Biochemist: An exposed tyrosine marks the site on our target, a Streptococcus protein with an integron-associated effector binding domain.

The target sequence is MDIRPKTLSIVQMVGYKEEGLVGVLTDEICWDVYALGQDFIEGMLDTVYSDGPVYFKSYPFSDLESVAIFTTFGNKITPTGEEVGPLLFEEKILIESDDFATFLSDNLSEYYEALASKYSGKPLDNLAVYHVLYHPSETSVVVDAYSSWEED

The 92-residue starting minibinder is MKYMQAVVNAARDLGIEVLEYDEEEHIAQVAKENADGSIDIYDITINGFDENGIRLSIKYPDGRVVQFQENIKDDPDAADDIERRAKVFLKV

Predicted starting complex, target first:
Amino acid sequence: MDIRPKTLSIVQMVGYKEEGLVGVLTDEICWDVYALGQDFIEGMLDTVYSDGPVYFKSYPFSDLESVAIFTTFGNKITPTGEEVGPLLFEEKILIESDDFATFLSDNLSEYYEALASKYSGKPLDNLAVYHVLYHPSETSVVVDAYSSWEED
Amino acid sequence: MKYMQAVVNAARDLGIEVLEYDEEEHIAQVAKENADGSIDIYDITINGFDENGIRLSIKYPDGRVVQFQENIKDDPDAADDIERRAKVFLKV
């Protein structure tokens, strides 16, 4: 697996926090999240014209039981209290990652093992991973993964 | 920058035939011959040159479109990254 520095830049994102994904096998989570993200996009068609893939952010080395699932949108949105309540909006995310890789979702656990090995001896609880999910065929999910150290 | 050449290099490394490409128009068409002799056509374009970088689009033989973004503003190795990523996307 070729892991290298790369910057992730995302503009105009909308998403939500999905609970209860703890205990899903690491390699299978990408398929589950992709399906959830597509359902979210389809549910938002009246308000948001999504122009991006499915993204998710997790803390794979922590006890957190939730992930943020999101996409990008191409239309201008003025959030109202009724539409903003459960939703997450960010105008821009810029992540200067030291640990970027592109791989088939079947290799997600290999990516996490590589991070654990690279950072052996460090607490990893605050190491987030941004995942960009693509579905090029019925049998494949491709992942772009970007590590992010959060909370300084 | 030679972004379509990077896609073409990825295709050739995978043994995928390049039917045409144009670096200035940002298009490529590549063909994969299946074991049964049928031919799968992939159409690749680059668009969306803006503050977010570029969007590389791959249209797969079944009509699915996958787009991925490359931040070229702050990444002098963007063409090498496109080549590496295209090798994954063209394998599937």

How do they meet?

Structural biologist: Every structure and binding change here is a computational prediction, not an observation. That tyrosine, target Y134, touches binder V66 and F68 on strand 5 and F89 on helix 2. Nearby, binder acids pair with target R4 and K6. We compare each mutant with the template, the best design so far.

Biochemist: Is binding diminished in the D81W mutant?

Structural biologist: Yes, greatly, the prediction says. On helix 2, D81 forms salt bridges with target R4 and K6. With tryptophan no reliable complex emerges, perhaps because the ring is too bulky.

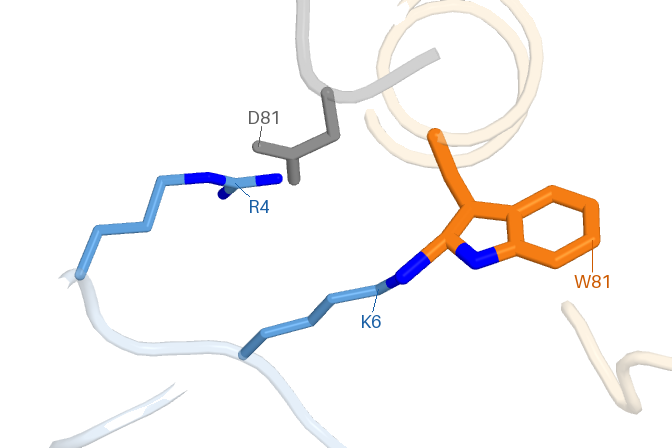
D81W beside target R4 and K6, with the old side chain gray, the new orange and the target blue. Only one of the repeated predictions is pictured each time, with dashes for its possible hydrogen bonds; the text follows the consensus of the predictions, so the two can differ.

Biochemist: Rank I54A against the template.

Structural biologist: The mutant is predicted to bind more strongly and becomes the template. Neither side chain at this strand 4 position steadily touches the target, suggesting an indirect effect. Binder Q69 gains a backbone hydrogen bond to target Y134 as F68 loses that ring, while E70 and V92 settle against target K6 and L104, respectively.

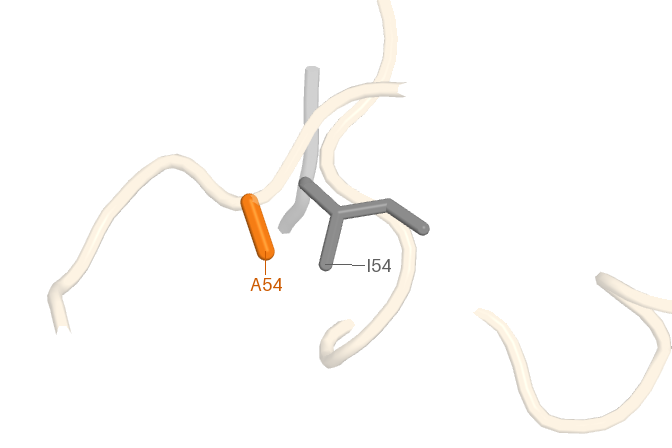
I54A, with no target residue close enough to draw.

Biochemist: Does the mutant with Q69E, D81K and V92M bind less or more avidly?

Structural biologist: Far less avidly, as modelled, with no dependable pose. Template Q69 touches target P53 and Y134, and V92 meets target L104, P136 and S140. Lysine replacing D81 may repel target R4 and K6, but the edits aren't separated.

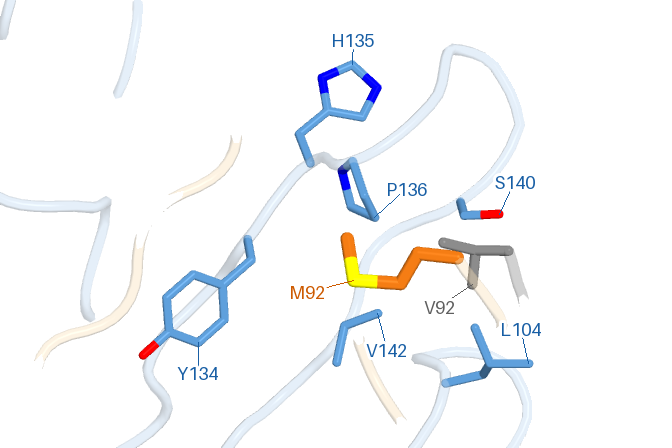
V92M overlaid on the earlier pose, near target L104, P136 and S140.

Biochemist: Is binding better with D13A, L56I and V65I?

Structural biologist: Yes, predicted binding improves, and all are kept. These positions, on helix 1 and strands 4 and 5, lack steady target contacts before and after. Binder F68 regains target Y134, and N71 and R85 hydrogen-bond to target K6 and T102, while the contacts gained with I54A vanish. No single edit can take credit.

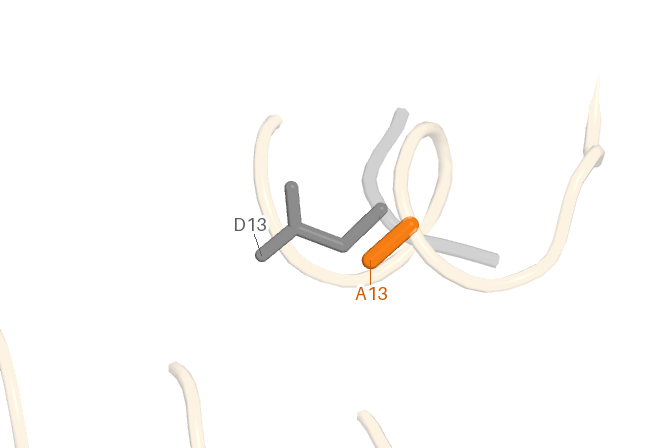
D13A, with no target residue within drawing range.

Biochemist: Suppose I introduce Y60I. What happens?

Structural biologist: Computed binding falls sharply, and the binder cannot be placed reliably. Y60, on strand 4, rests on target P136. Aromatic faces suit proline rings, and branched isoleucine probably cannot reproduce that fit.

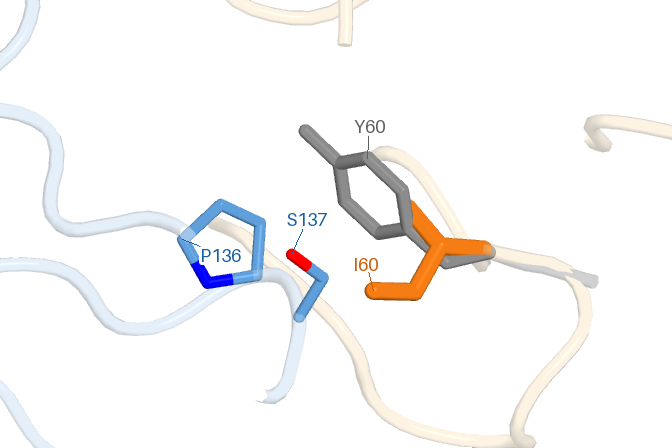
Y60I overlaid on the earlier pose, beside target P136 and S137.

Biochemist: Does Q5E reduce affinity?

Structural biologist: No, expected affinity is about the same, and the template stays. Neither residue engages the target from this spot on helix 1.

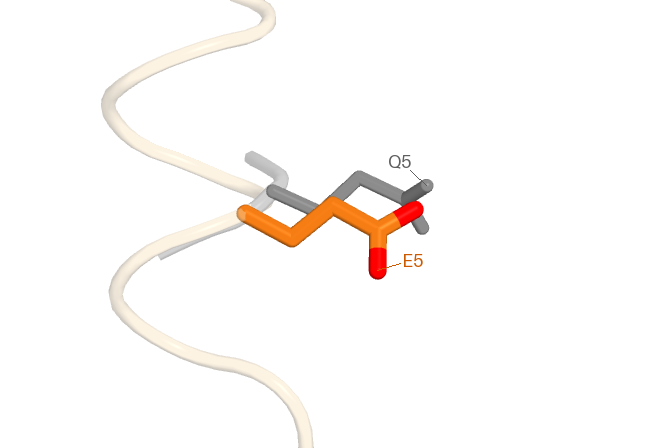
Q5E, with no target residue near enough to show.

Biochemist: Is binding diminished with Y60D, R64I and F89L?

Structural biologist: Yes, severely in the model, which finds no convincing pose. Template Y60 and R64 cover target P136, and F89 lies against target Y134 and V142. Smaller side chains plausibly strip packing from both patches.

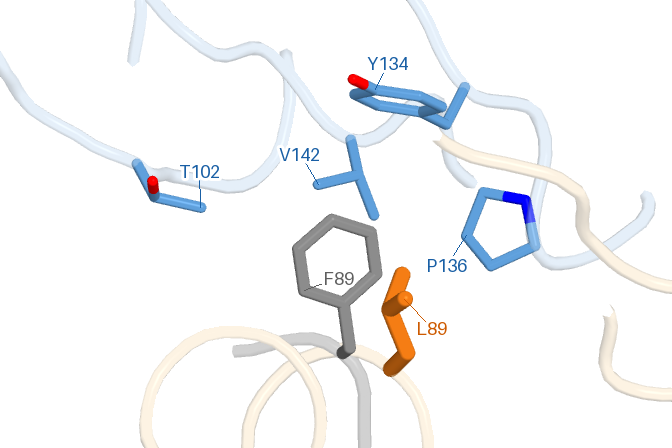
F89L with target T102, Y134, P136 and V142.

Biochemist: Which binds more strongly, the template or the mutant with E70Q, F89Y and V92M?

Structural biologist: The template, by a wide predicted margin; the mutant's placement is uncertain. E70Q removes a charge paired with target K6, F89Y brings a hydroxyl to a greasy contact, and V92M lengthens the side chain by target P136. Any could contribute.

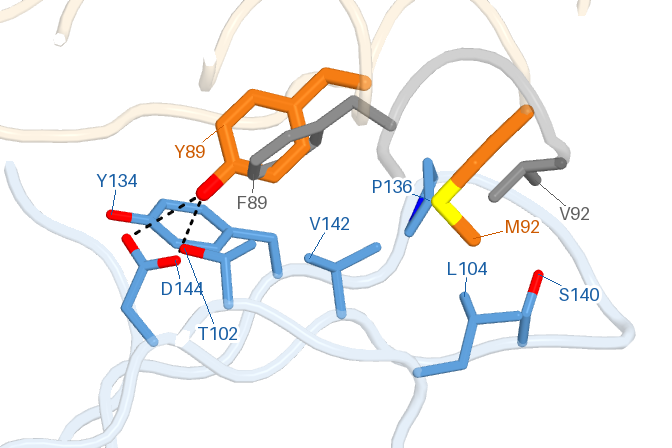
V92M and F89Y near target Y134, P136, S140 and V142.

Biochemist: With G53E and D62S, does it bind less or more avidly?

Structural biologist: More avidly, by prediction, so both carry forward. Binder position 53, on strand 4, has no steady target contact, and loop position 62 only grazes target P136 either way. The benefit may be indirect: R64 gains a salt bridge to target E138, and V88 reaches target L104.

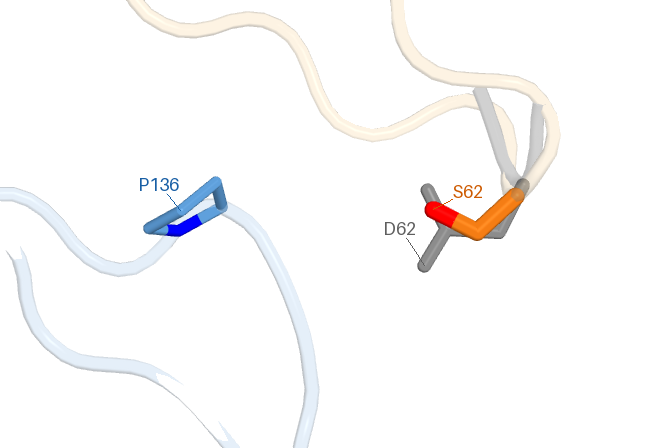
D62S beside target P136.

Biochemist: Does it bind better with S62D, V66I and R85F?

Structural biologist: No, modelled binding is much worse, without a trustworthy pose. S62D restores the loop's acid, and V66I adds bulk against target Y134 and P136. Template R85 lies on target F100, hydrogen-bonds to target T102 and pairs with target D144. Phenylalanine cannot make those polar bonds, so it is a suspect, though not isolated.

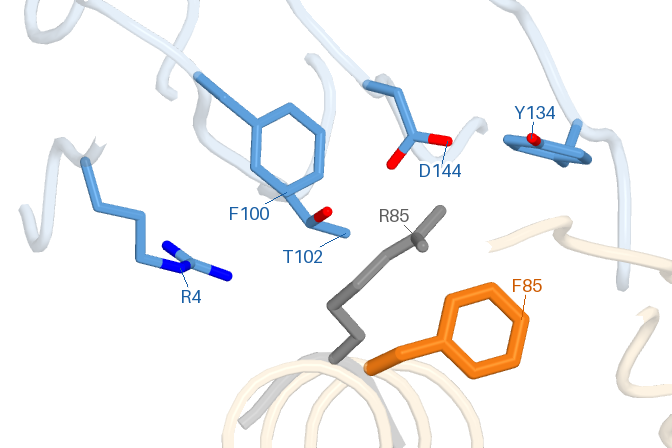
R85F overlaid on the earlier pose, near target F100, T102 and D144.

Biochemist: What happens if I introduce V66M?

Structural biologist: Predicted binding decreases. Valine touches both target Y134 and P136, whereas methionine keeps only the tyrosine. The compact branch seems to fit between them better.

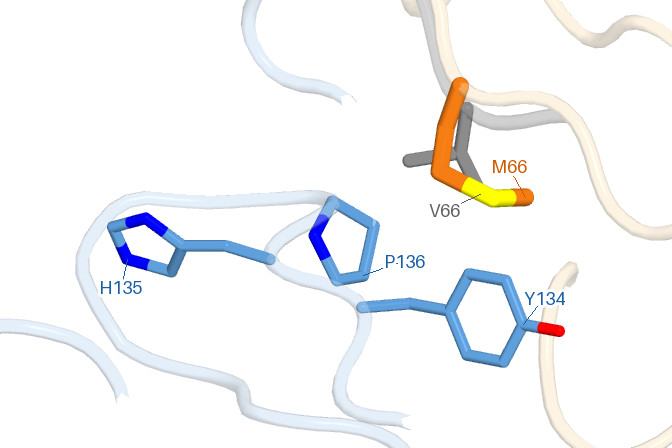
V66M with target Y134, H135 and P136.

Biochemist: Do I27T, Y42R and E70Q reduce affinity?

Structural biologist: Yes, computed affinity drops. Binder positions 27 and 42, on strands 2 and 3, make no lasting target contact. Q70 merely brushes target K6 where E70 forms a salt bridge, and binder N71 and D75 also release that lysine. This may explain the drop, though the other edits could disturb the fold.

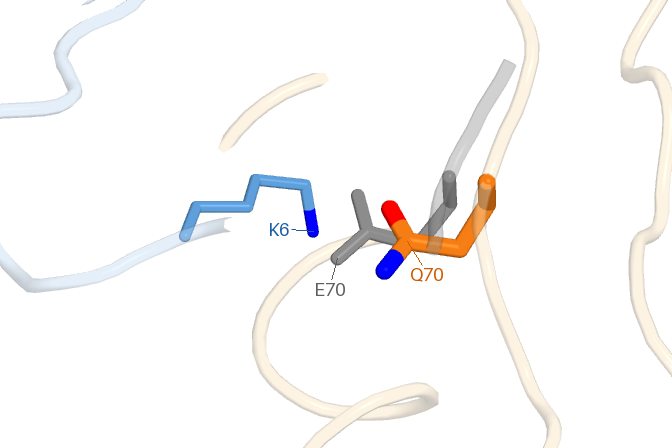
E70Q beside target K6.

Biochemist: Is binding diminished with E70D, D81F and R84T?

Structural biologist: Yes, the predicted loss is large, and no pose is convincing. Template E70, D81 and R84 form salt bridges along target D2, R4 and K6. Shortening an acid, inserting a ring and removing the arginine may together spoil that match.

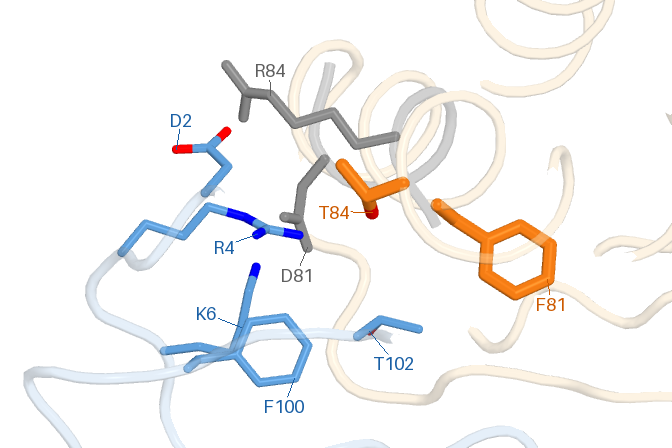
R84T and D81F overlaid on the earlier pose, near target D2, R4 and K6.

Biochemist: How does F68N with D75G rank against the template?

Structural biologist: The template is predicted to bind far more strongly. N68 trades ring packing on target Y134 for a hydrogen bond, and loop residue G75 loses the salt bridge to target K6. Binder R85 and V88 also leave target F100 and L104. New contacts with target P53 and Y146 apparently don't compensate.

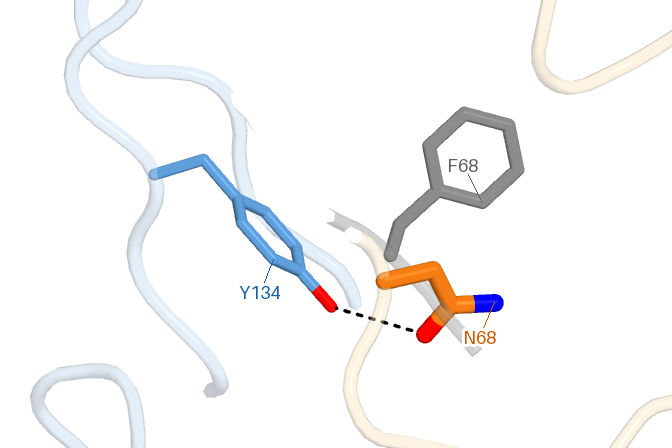
F68N beside target Y134.

Biochemist: Is binding less or more avid with R64M, F68I and D81E?

Structural biologist: Less avid, as computed. M64 lies along target H135, P136 and S137 but forfeits the bridge to target E138, and I68 scarcely reaches target Y134. E81 still pairs with target R4 but only leans on target K6, which binder N71 and D75 release. These losses may add up.

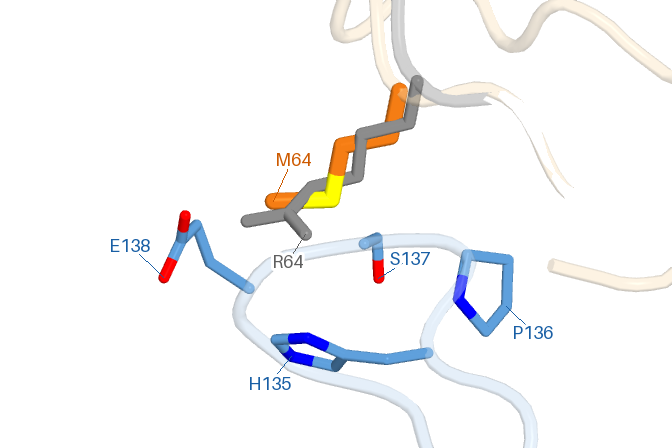
R64M with target H135, P136, S137 and E138.

Biochemist: Does it bind better with Q5E, D81P and K91A?

Structural biologist: Yes, better in the model, and all join the template. P81 rests against target R4, giving up aspartate's salt bridges. Binder E70 switches from target K6 to R4, and binder Q69 hydrogen-bonds to that lysine as N71 and D75 let go. Binder positions 5 and 91 have no steady target contact. Q5E alone looked neutral, which points toward the helix 2 edits without separating them.

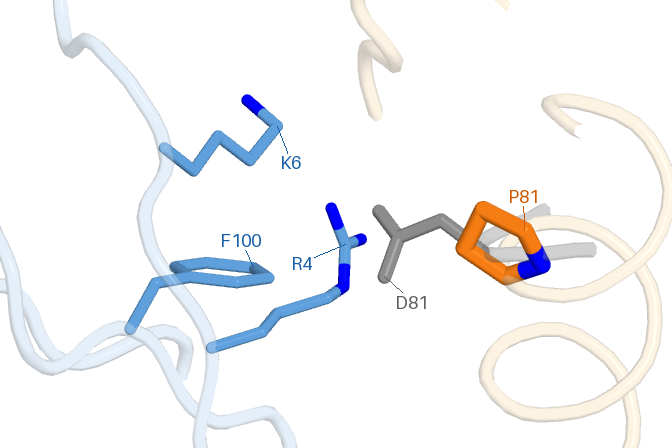
D81P with target R4, K6 and F100.

Biochemist: What happens with V66I, E70H and R85K?

Structural biologist: Expected binding decreases steeply, with no reliable pose. V66I enlarges the side chain against target Y134 and P136, E70H removes the acid facing target R4, and lysine may fail to span target T102 and D144 as arginine does. Their shares are unclear.

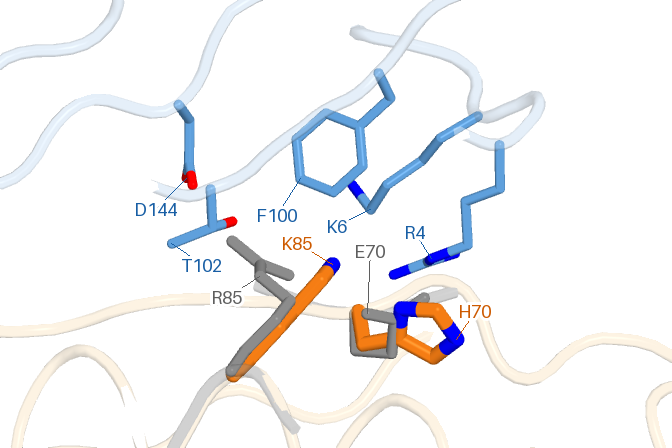
R85K and E70H overlaid on the earlier pose, near target R4, K6, T102 and D144.

Biochemist: Which design comes out best?

Structural biologist: The one carrying Q5E, D13A, G53E, I54A, L56I, D62S, V65I, D81P and K91A, predicted to bind far better than the start.

Its sequence is MKYMEAVVNAARALGIEVLEYDEEEHIAQVAKENADGSIDIYDITINGFDENEARISIKYPSGRIVQFQENIKDDPDAADPIERRAKVFLAV

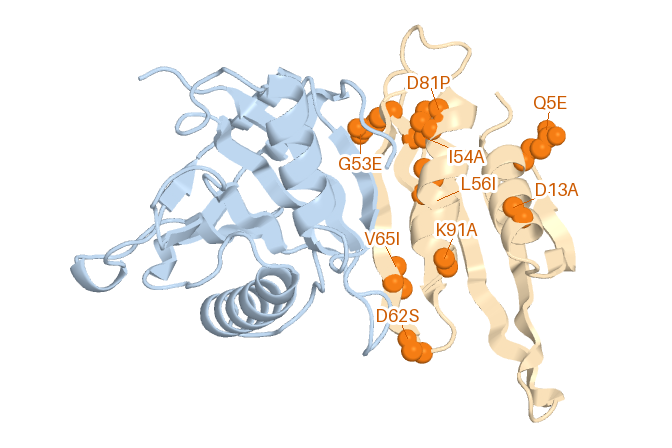
The final complex, target pale blue and binder pale orange, with side chains changed from the start as orange spheres.

Biochemist: So what does this target want from a binder?

Structural biologist: The predictions favor close packing around target Y134, P136 and V142: aromatic rings at binder positions 60, 68 and 89, and compact valine at 66, supported by V88 and V92. They also favor an acid at binder 70 facing target R4 or K6, arginines at 84 and 85 for target D2 and D144, and binder R64 along the target's P136 loop. Much of this rests on combined edits, and V88 is never varied.

Binder position 81 can do without a charge, since proline is accommodated, but mutants with large rings or lysine there fare badly. The predictions favor leaving the aromatic rings intact, avoiding longer side chains at 66, and seeking gains around that core, since most retained edits make no steady contact with the target.